# Designing a minibinder for Crossiella MutT

The target is the 8-oxo-dGTP pyrophosphatase MutT, a NUDIX family enzyme from Crossiella.

Target sequence: MGDTPPRIRLSARLLVLDEQDRILLFHNRYGRTNERTCWSTPGGGVNDGEPLAEAAARELREETGLRVTAAEVGPVVATTSGRWTYSRTPTLATEYYFHLRVPAFTVDTTAQEAGELSHLLGHRWWPVAELGSIPAQVLPIGLAELLRALENGPPVEPITLTWFG

Starting binder: RDVYSDDPEDVAIARRLIDAYENGENPVVVDGYVYDMPNPFTDPDDGRRYYNVLVYPEDAPERAVVGFMDDARFAPRRLLASLR

In silico complex, binder last:
Amino acid sequence: MGDTPPRIRLSARLLVLDEQDRILLFHNRYGRTNERTCWSTPGGGVNDGEPLAEAAARELREETGLRVTAAEVGPVVATTSGRWTYSRTPTLATEYYFHLRVPAFTVDTTAQEAGELSHLLGHRWWPVAELGSIPAQVLPIGLAELLRALENGPPVEPITLTWFG
Amino acid sequence: RDVYSDDPEDVAIARRLIDAYENGENPVVVDGYVYDMPNPFTDPDDGRRYYNVLVYPEDAPERAVVGFMDDARFAPRRLLASLR
């Protein structure tokens, strides 16, 4: 029996807030037969050798049309790691979270029209105060608590979040 | 893929990082670069310990790249090359 290492997936995700203290979340289908749904942050896979902040900026542009620099994305503020089965492949996943505030903007999902849009149900700017009332799974786990912890700027060390699994 | 290196210098860096982490030293600064392992984990399926390693210049944390390391293999010089 060979000791094949698990597949590794690294993702950059963004806590994108507007000036009215609303956070941008996407509503997606997931699960083996797309039977589950969740609200989750913008973000996606980090390419080999790609700096995390550049990956975050790239994913934000691809998913929303908003253009920001890696410097505007700032430091990693939170991480989570866990095991996940992606396309029937066991995967060790780590997600790196960035936090930024931007003026409200109109989300442009046009660049998501390829295969990624087959899972996309919509997006919404949620008031942070309403996150506890969302009648569906919200990722990351503990999002409201995380956002409260970030109110006074980035932490000295990235916050470790509970993996949903 | 490019997550591993058998080069003796890369292996030595990996051992140094793991030893430092086990002694409560994280992050580690080597030659002006920060190596930060914020969330090591043990895969329950294979029992092996894994480290996601953030690597960035001390004065430019926004340039962080991520390497992946197990208990012996890491490719820090390839990551450093991507930072130049």
């Amino acid at each position: 029996m060979g000791d094949t290492p698990p597949r590794i997936r690294l993702s950059a995700r963004l806590l994108v807030l507007d000036e009215q203290d609303r956070i941008l979340l996407f509503h997606n289908r997931y699960g083996r037969t797309n039977e589950r749904t969740c609200w989750s942050t913008p973000g996606g896979g980090v390419n080999d050798g790609e700096p995390l902040a550049e990956a975050a900026a790239r994913e934000l542009r691809e998913e929303t049309g908003l253009r920001v620099t890696a410097a505007e994305v700032g430091p990693v503020v939170a991480t989570t790691s866990g095991r996940w089965t992606y396309s029937r492949t066991p995967t060790l996943a780590t997600e790196y979270y960035f936090h930024l505030r931007v003026p409200a903007f109109t989300v442009d999902t046009t660049a998501q029209e390829a295969g990624e849009l087959s899972h996309l149900l919509g997006h919404r700017w949620w008031p942070v105060a309403e996150l506890g009332s969302i009648p569906a799974q919200v990722l990351p786990i503990g999002l409201a608590e995380l956002l409260r912890a970030l109110e006074n700027g980035p932490p000295v060390e990235p916050i470790t979040l509970t993996w949903f699994g | 893929r490019d997550v591993y290196s058998d080069d003796p210098e890369d292996v030595a860096i990996a051992r140094r990082l793991i030893d430092a982490y086990e002694n409560g030293e994280n992050p580690v600064v080597v030659d002006g670069y920060v190596y930060d392992m914020p969330n090591p984990f043990t895969d329950p399926d294979d029992g092996r310990r894994y480290y996601n390693v953030l690597v960035y210049p001390e004065d430019a944390p926004e340039r962080a790249v991520v390497g992946f390391m197990d208990d012996a293999r890491f490719a820090p010089r390839r990551l450093l090359a991507s930072l130049r």

Every structure and binding outcome here comes from computation, not measurement.

Design 1. The starting binder is our baseline, and the first change is V66Y. Binder V66 sits on a strand, against the target's L10, L52 and Y96. The variant is predicted to bind more loosely than the baseline. It has no reliable pose, and tyrosine may be too bulky for this hydrophobic patch.

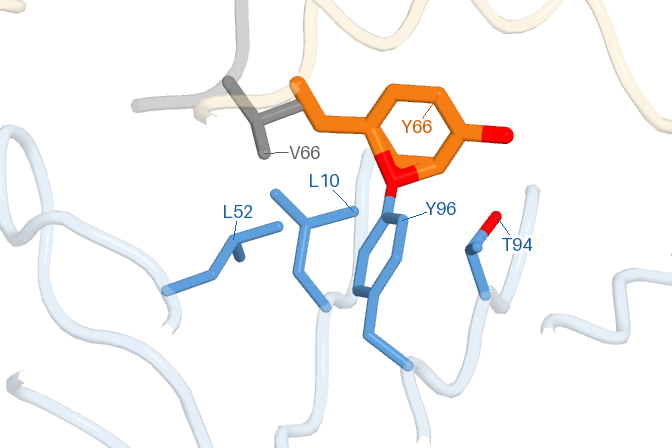
V66Y beside target L10, L52 and Y96, with the old side chain gray, the new one orange and target residues blue. Dashes in these pictures mark polar contacts in a single prediction; the text counts only contacts that most of the models share.

Design 2. N39D alters a loop residue that hydrogen-bonds to target S81. Against the baseline, it likely loses on binding. The prediction settles on no clear pose. Aspartate has nearly the same shape, so the added charge or lost amide donor is probably responsible.

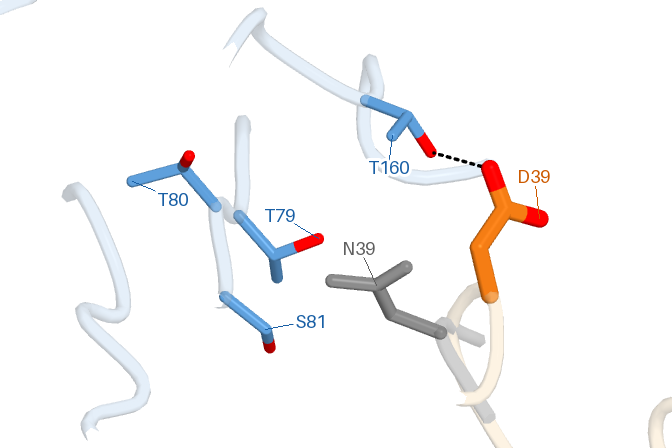
N39D near target T79, S81 and T160.

Design 3. D36F replaces a strand residue with no consistent target contact. Predicted binding is about unchanged, so the baseline stays. F36 reaches target P158 and the pose shifts: binder L54 meets target V76, while binder F41 leaves target S81. The gains and losses may cancel.

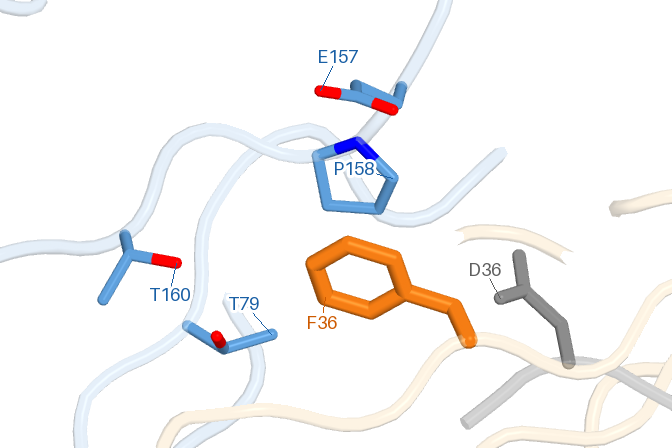
D36F near target E157, P158 and T160.

Design 4. Next is D43W/D46H/F68A. Binder D43 forms a salt bridge with target R83, loop residue D46 has no regular partner, and F68 rests on target I8. The modelled association seems to deteriorate. No dependable pose emerges. Removing the acid or the hydrophobic ring could each hurt, but the three changes cannot be separated.

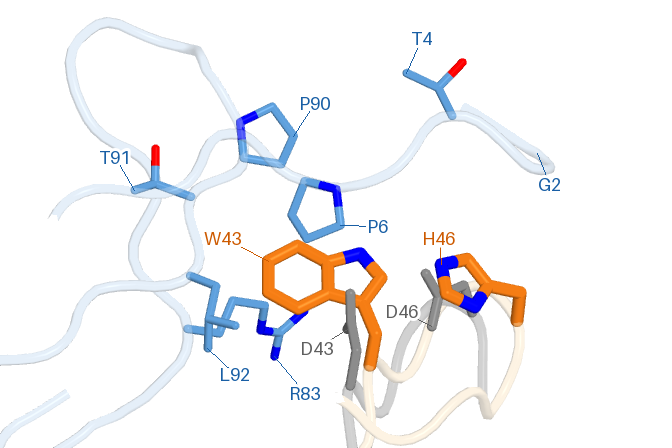
D43W and D46H near target P6, R83 and L92.

Design 5. F68V shrinks the strand residue lying against target I8. This binder is expected to stick about as well as the baseline, which we keep. V68 still touches I8, so a smaller hydrophobic group appears sufficient. Elsewhere, binder R1 packs against target D48, and the backbone of binder P38 hydrogen-bonds to target T160.

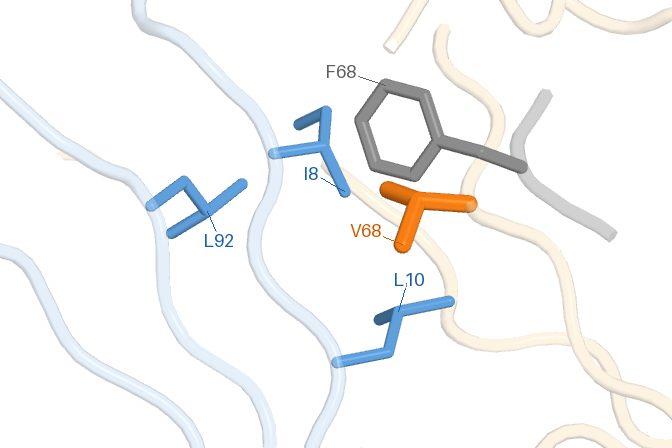
F68V beside target I8, L10 and L92.

Design 6. A64V alters a loop residue whose backbone hydrogen-bonds to the backbone of target L52. The change is predicted to impair binding. The pose becomes uncertain, perhaps because a side chain branching so close to the main chain disturbs that pairing.

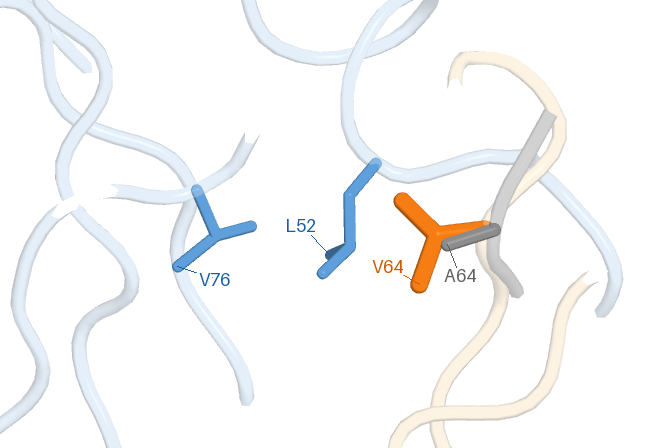
A64V near target L52 and V76.

Design 7. V66P returns to the valine touching target L10, L52 and Y96. The variant is predicted to bind far more tightly, and it becomes the baseline. P66 keeps those partners and adds target V46. Proline often disrupts strands, but here its compact ring probably fits the patch and may stiffen the backbone in a useful shape.

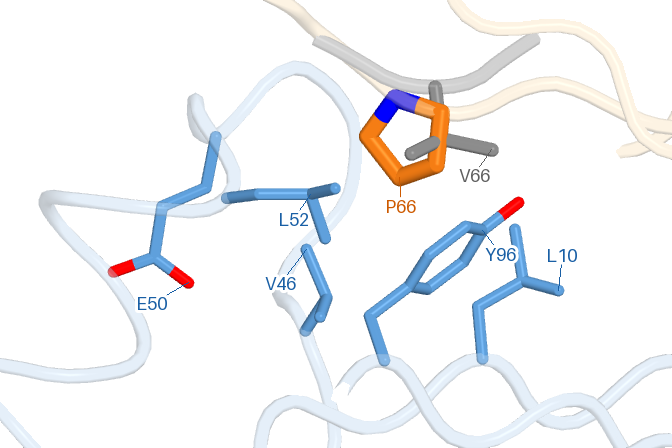
V66P among target L10, V46, L52 and Y96.

Design 8. R73Y replaces a loop arginine that forms a salt bridge with target D3. It likely ties on binding, and the baseline stands. Y73 leans on target P5 instead, suggesting that the salt bridge to this terminal stretch is dispensable.

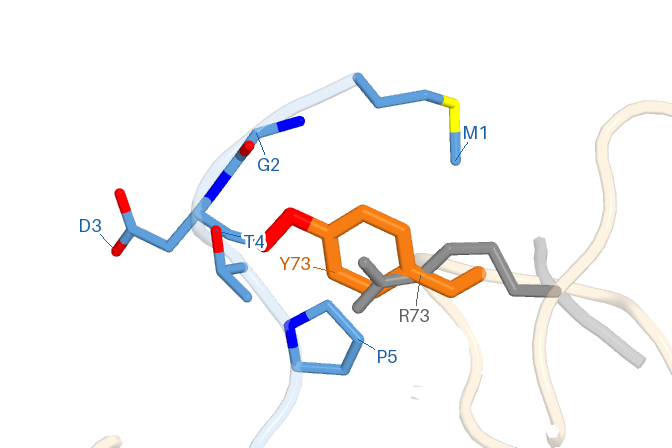
R73Y near target D3, T4 and P5.

Design 9. In P38L/D45E/P76A, the binder's strand residue P38 grazes target Y96 and T160, loop residue D45 packs and pairs charges with target R83, and helix residue P76 has no lasting contact. Predicted binding improves, and all three changes carry forward. L38 meets target T79, E45 lies against R83 without the salt bridge, and A76 stays clear of the target. Binder Y50 loses target P6. Leucine's packing might help, but no single change can take the credit.

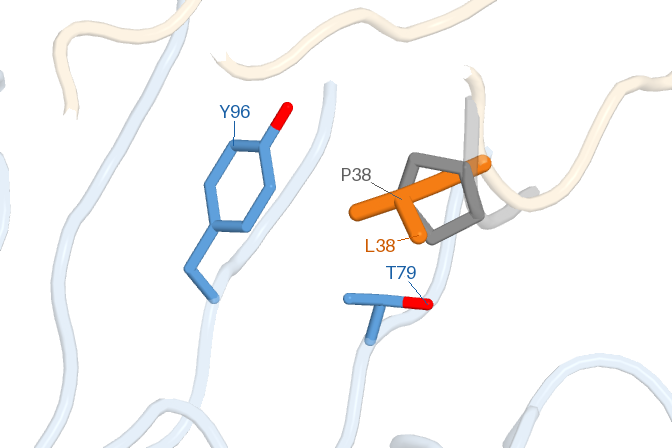
P38L beside target T79 and Y96.

Design 10. Now comes N39D/A64L/P66V. Binder N39 currently packs against and hydrogen-bonds to target T79, A64 pairs with the backbone of target L52, and P66 sits among target L10, V46, L52 and Y96. The modelled association seems to weaken. D39 switches to target T160, L64 keeps its backbone bond and packs on L52, and V66 loses V46. Binder L38 gains target Y96 and P158, and binder N52 hydrogen-bonds to Y96. Designs 2 and 7 make D39 and V66 plausible causes, though neither is isolated here.

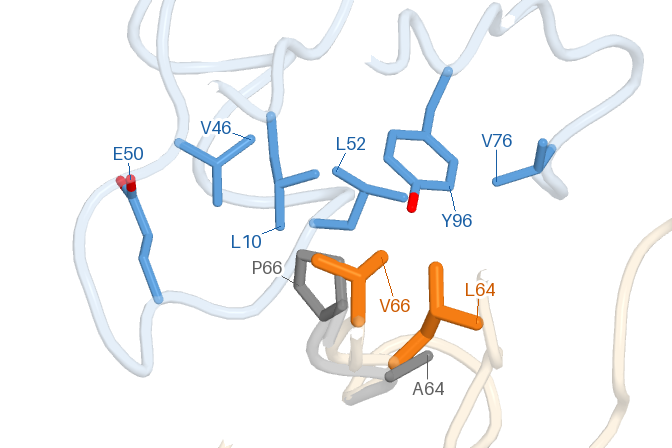
P66V and A64L near target L10, V46, L52 and Y96.

Design 11. D43N neutralizes a strand residue that, in this baseline, touches target L92. The binder is expected to stick less well. N43 keeps that contact, and binder E45 gains a salt bridge with target R83. The contacts don't explain the loss, though less negative charge near R83 may matter.

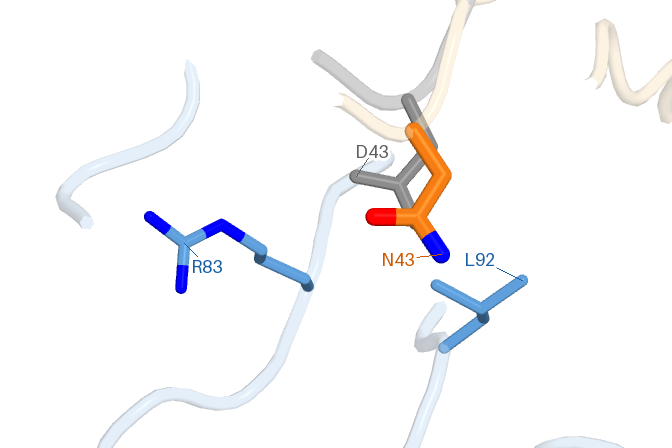
D43N beside target R83 and L92.

Design 12. Y50F removes the hydroxyl from a strand residue resting on target L92. The change is predicted to impair binding. F50 still rests on L92, so the contacts offer no explanation. The hydroxyl might support the binder's own structure or suit a partly exposed site.

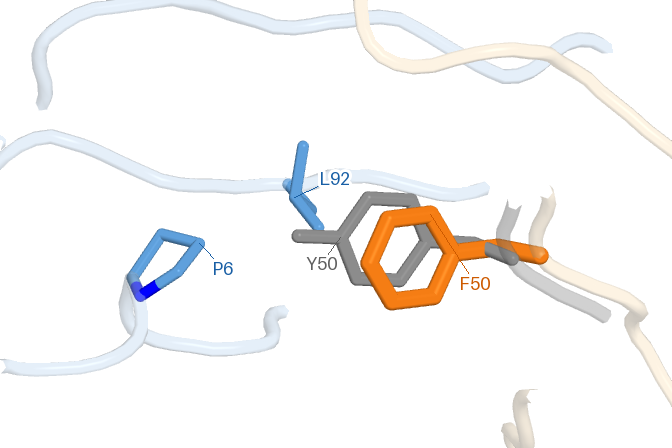
Y50F near target P6 and L92.

Design 13. V65A trims a strand residue lying against target G49 and P51. The variant is predicted to bind far more loosely. No convincing pose remains. Alanine probably covers too little of that loop, and it also favors strands less than valine does.

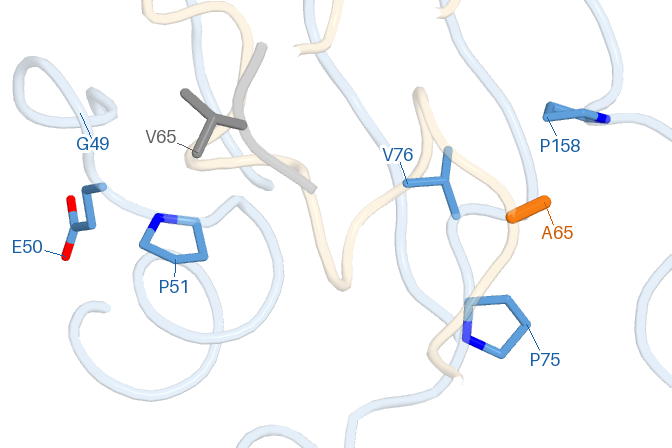
V65A, laid onto the baseline's pose, near target G49, E50 and P51.

Design 14. D46T changes a loop residue with no steady partner on the target. It likely wins on binding and becomes the baseline. T46 only brushes target R83, which hardly explains the gain. Threonine may instead help shape a loop already rich in acids.

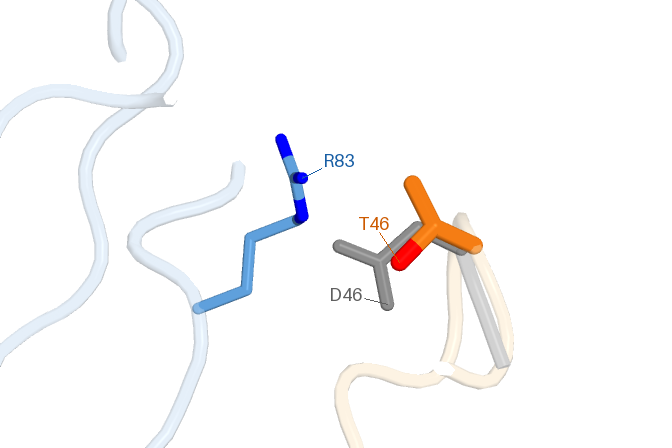
D46T near target R83.

Design 15. Y50F is tried again, now alongside T46, with the tyrosine still against target L92. Predicted binding is greatly impaired. F50 keeps L92, but binder F68 loses target L10 and binder R73 loses target P5. The hydroxyl may help position neighboring parts of the binder, although the mechanism is unclear.

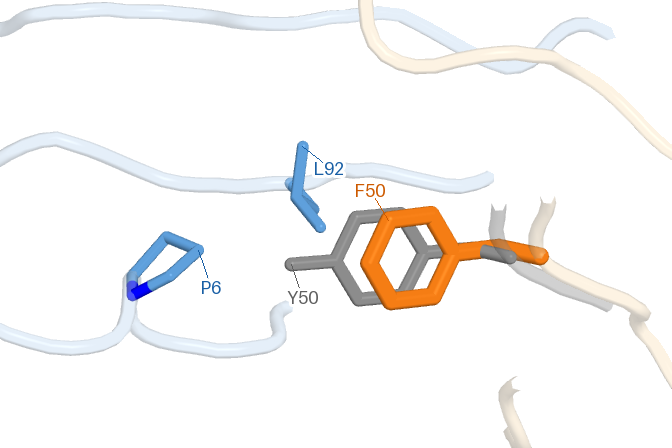
Y50F in the T46 binder, near target P6 and L92.

Design 16. L38F enlarges a strand residue that now only skims target T79 and Y96. The modelled association seems to deteriorate. F38 packs against both, but neighboring binder N39 loses its packing on T79. The ring may gain contact by displacing that neighbor.

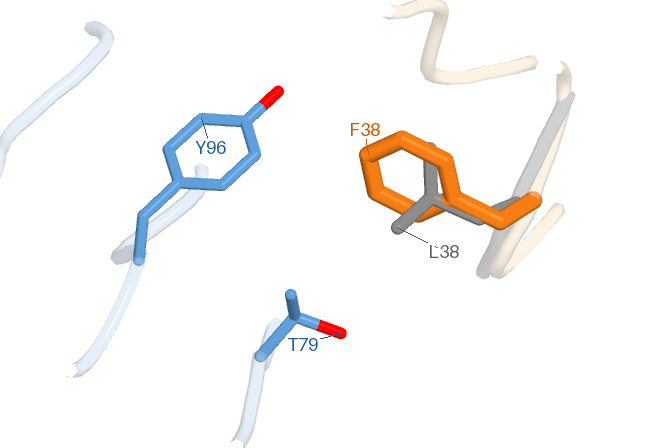
L38F beside target T79 and Y96.

Design 17. R73S shortens the loop residue now lying on target P5. This binder is expected to stick about as well as the baseline, which stays. S73 makes no persistent contact, and binder R78 loses its salt bridge with target D48. As in design 8, position 73 appears to contribute little.

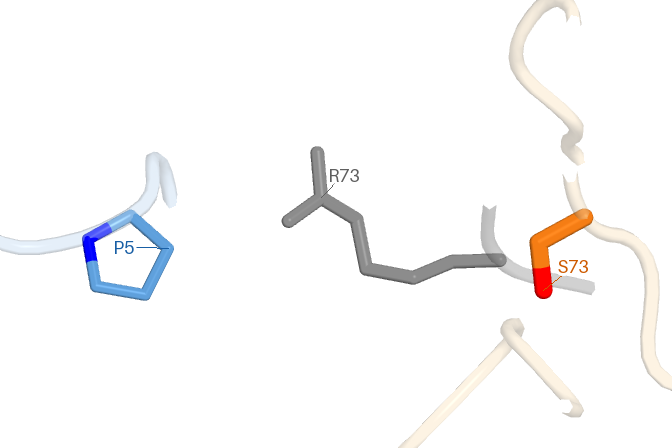
R73S near target P5.

The best binder overall is design 14, which carries P38L/D45E/D46T/V66P/P76A. Its modelled interface is confident, and it is predicted to bind far better than the starting design.

Final binder: RDVYSDDPEDVAIARRLIDAYENGENPVVVDGYVYDMLNPFTDPETGRRYYNVLVYPEDAPERAVPGFMDDARFAARRLLASLR

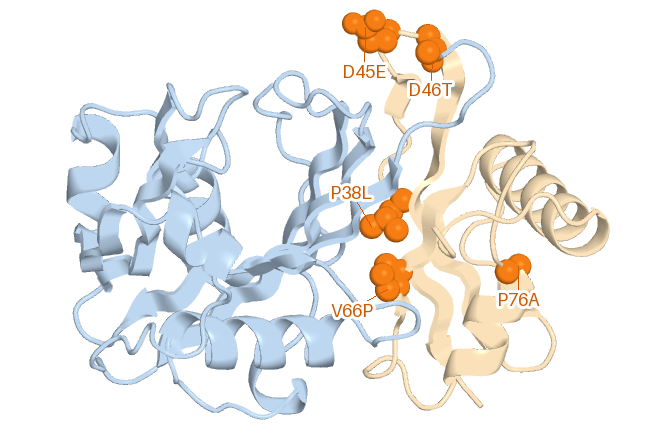
The final complex, with the target pale blue, the binder pale orange and the changed side chains as orange spheres.

So what does this target want? The predictions favor compact hydrophobic side chains along the binder's 64–68 stretch. Proline at 66 fits against target L10, V46, L52 and Y96, valine at 65 covers target P51, and alanine at 64 accompanies a backbone hydrogen bond to target L52. Position 68 supplies hydrophobic contact with target I8, and valine served about as well as phenylalanine in the starting binder.

Around target R83 and L92, the predictions favor aspartate at binder position 43, which forms a salt bridge with R83 in the final model, tyrosine at 50, and threonine over aspartate at 46. Near target T79, they favor neutral asparagine at 39 and leucine over phenylalanine at 38. Binder F41 (on target S81, G82 and L92), N52 (hydrogen-bonded to target S81 and T94) and L54 (on target Y96) also line the modelled interface, though none was varied.

The changes to avoid, by these predictions, are tyrosine at 66, alanine at 65, valine at 64, aspartate at 39, asparagine at 43, and phenylalanine at 38 or 50. Positions 36 and 73 appear tolerant, and a new contact alone does not promise tighter predicted binding.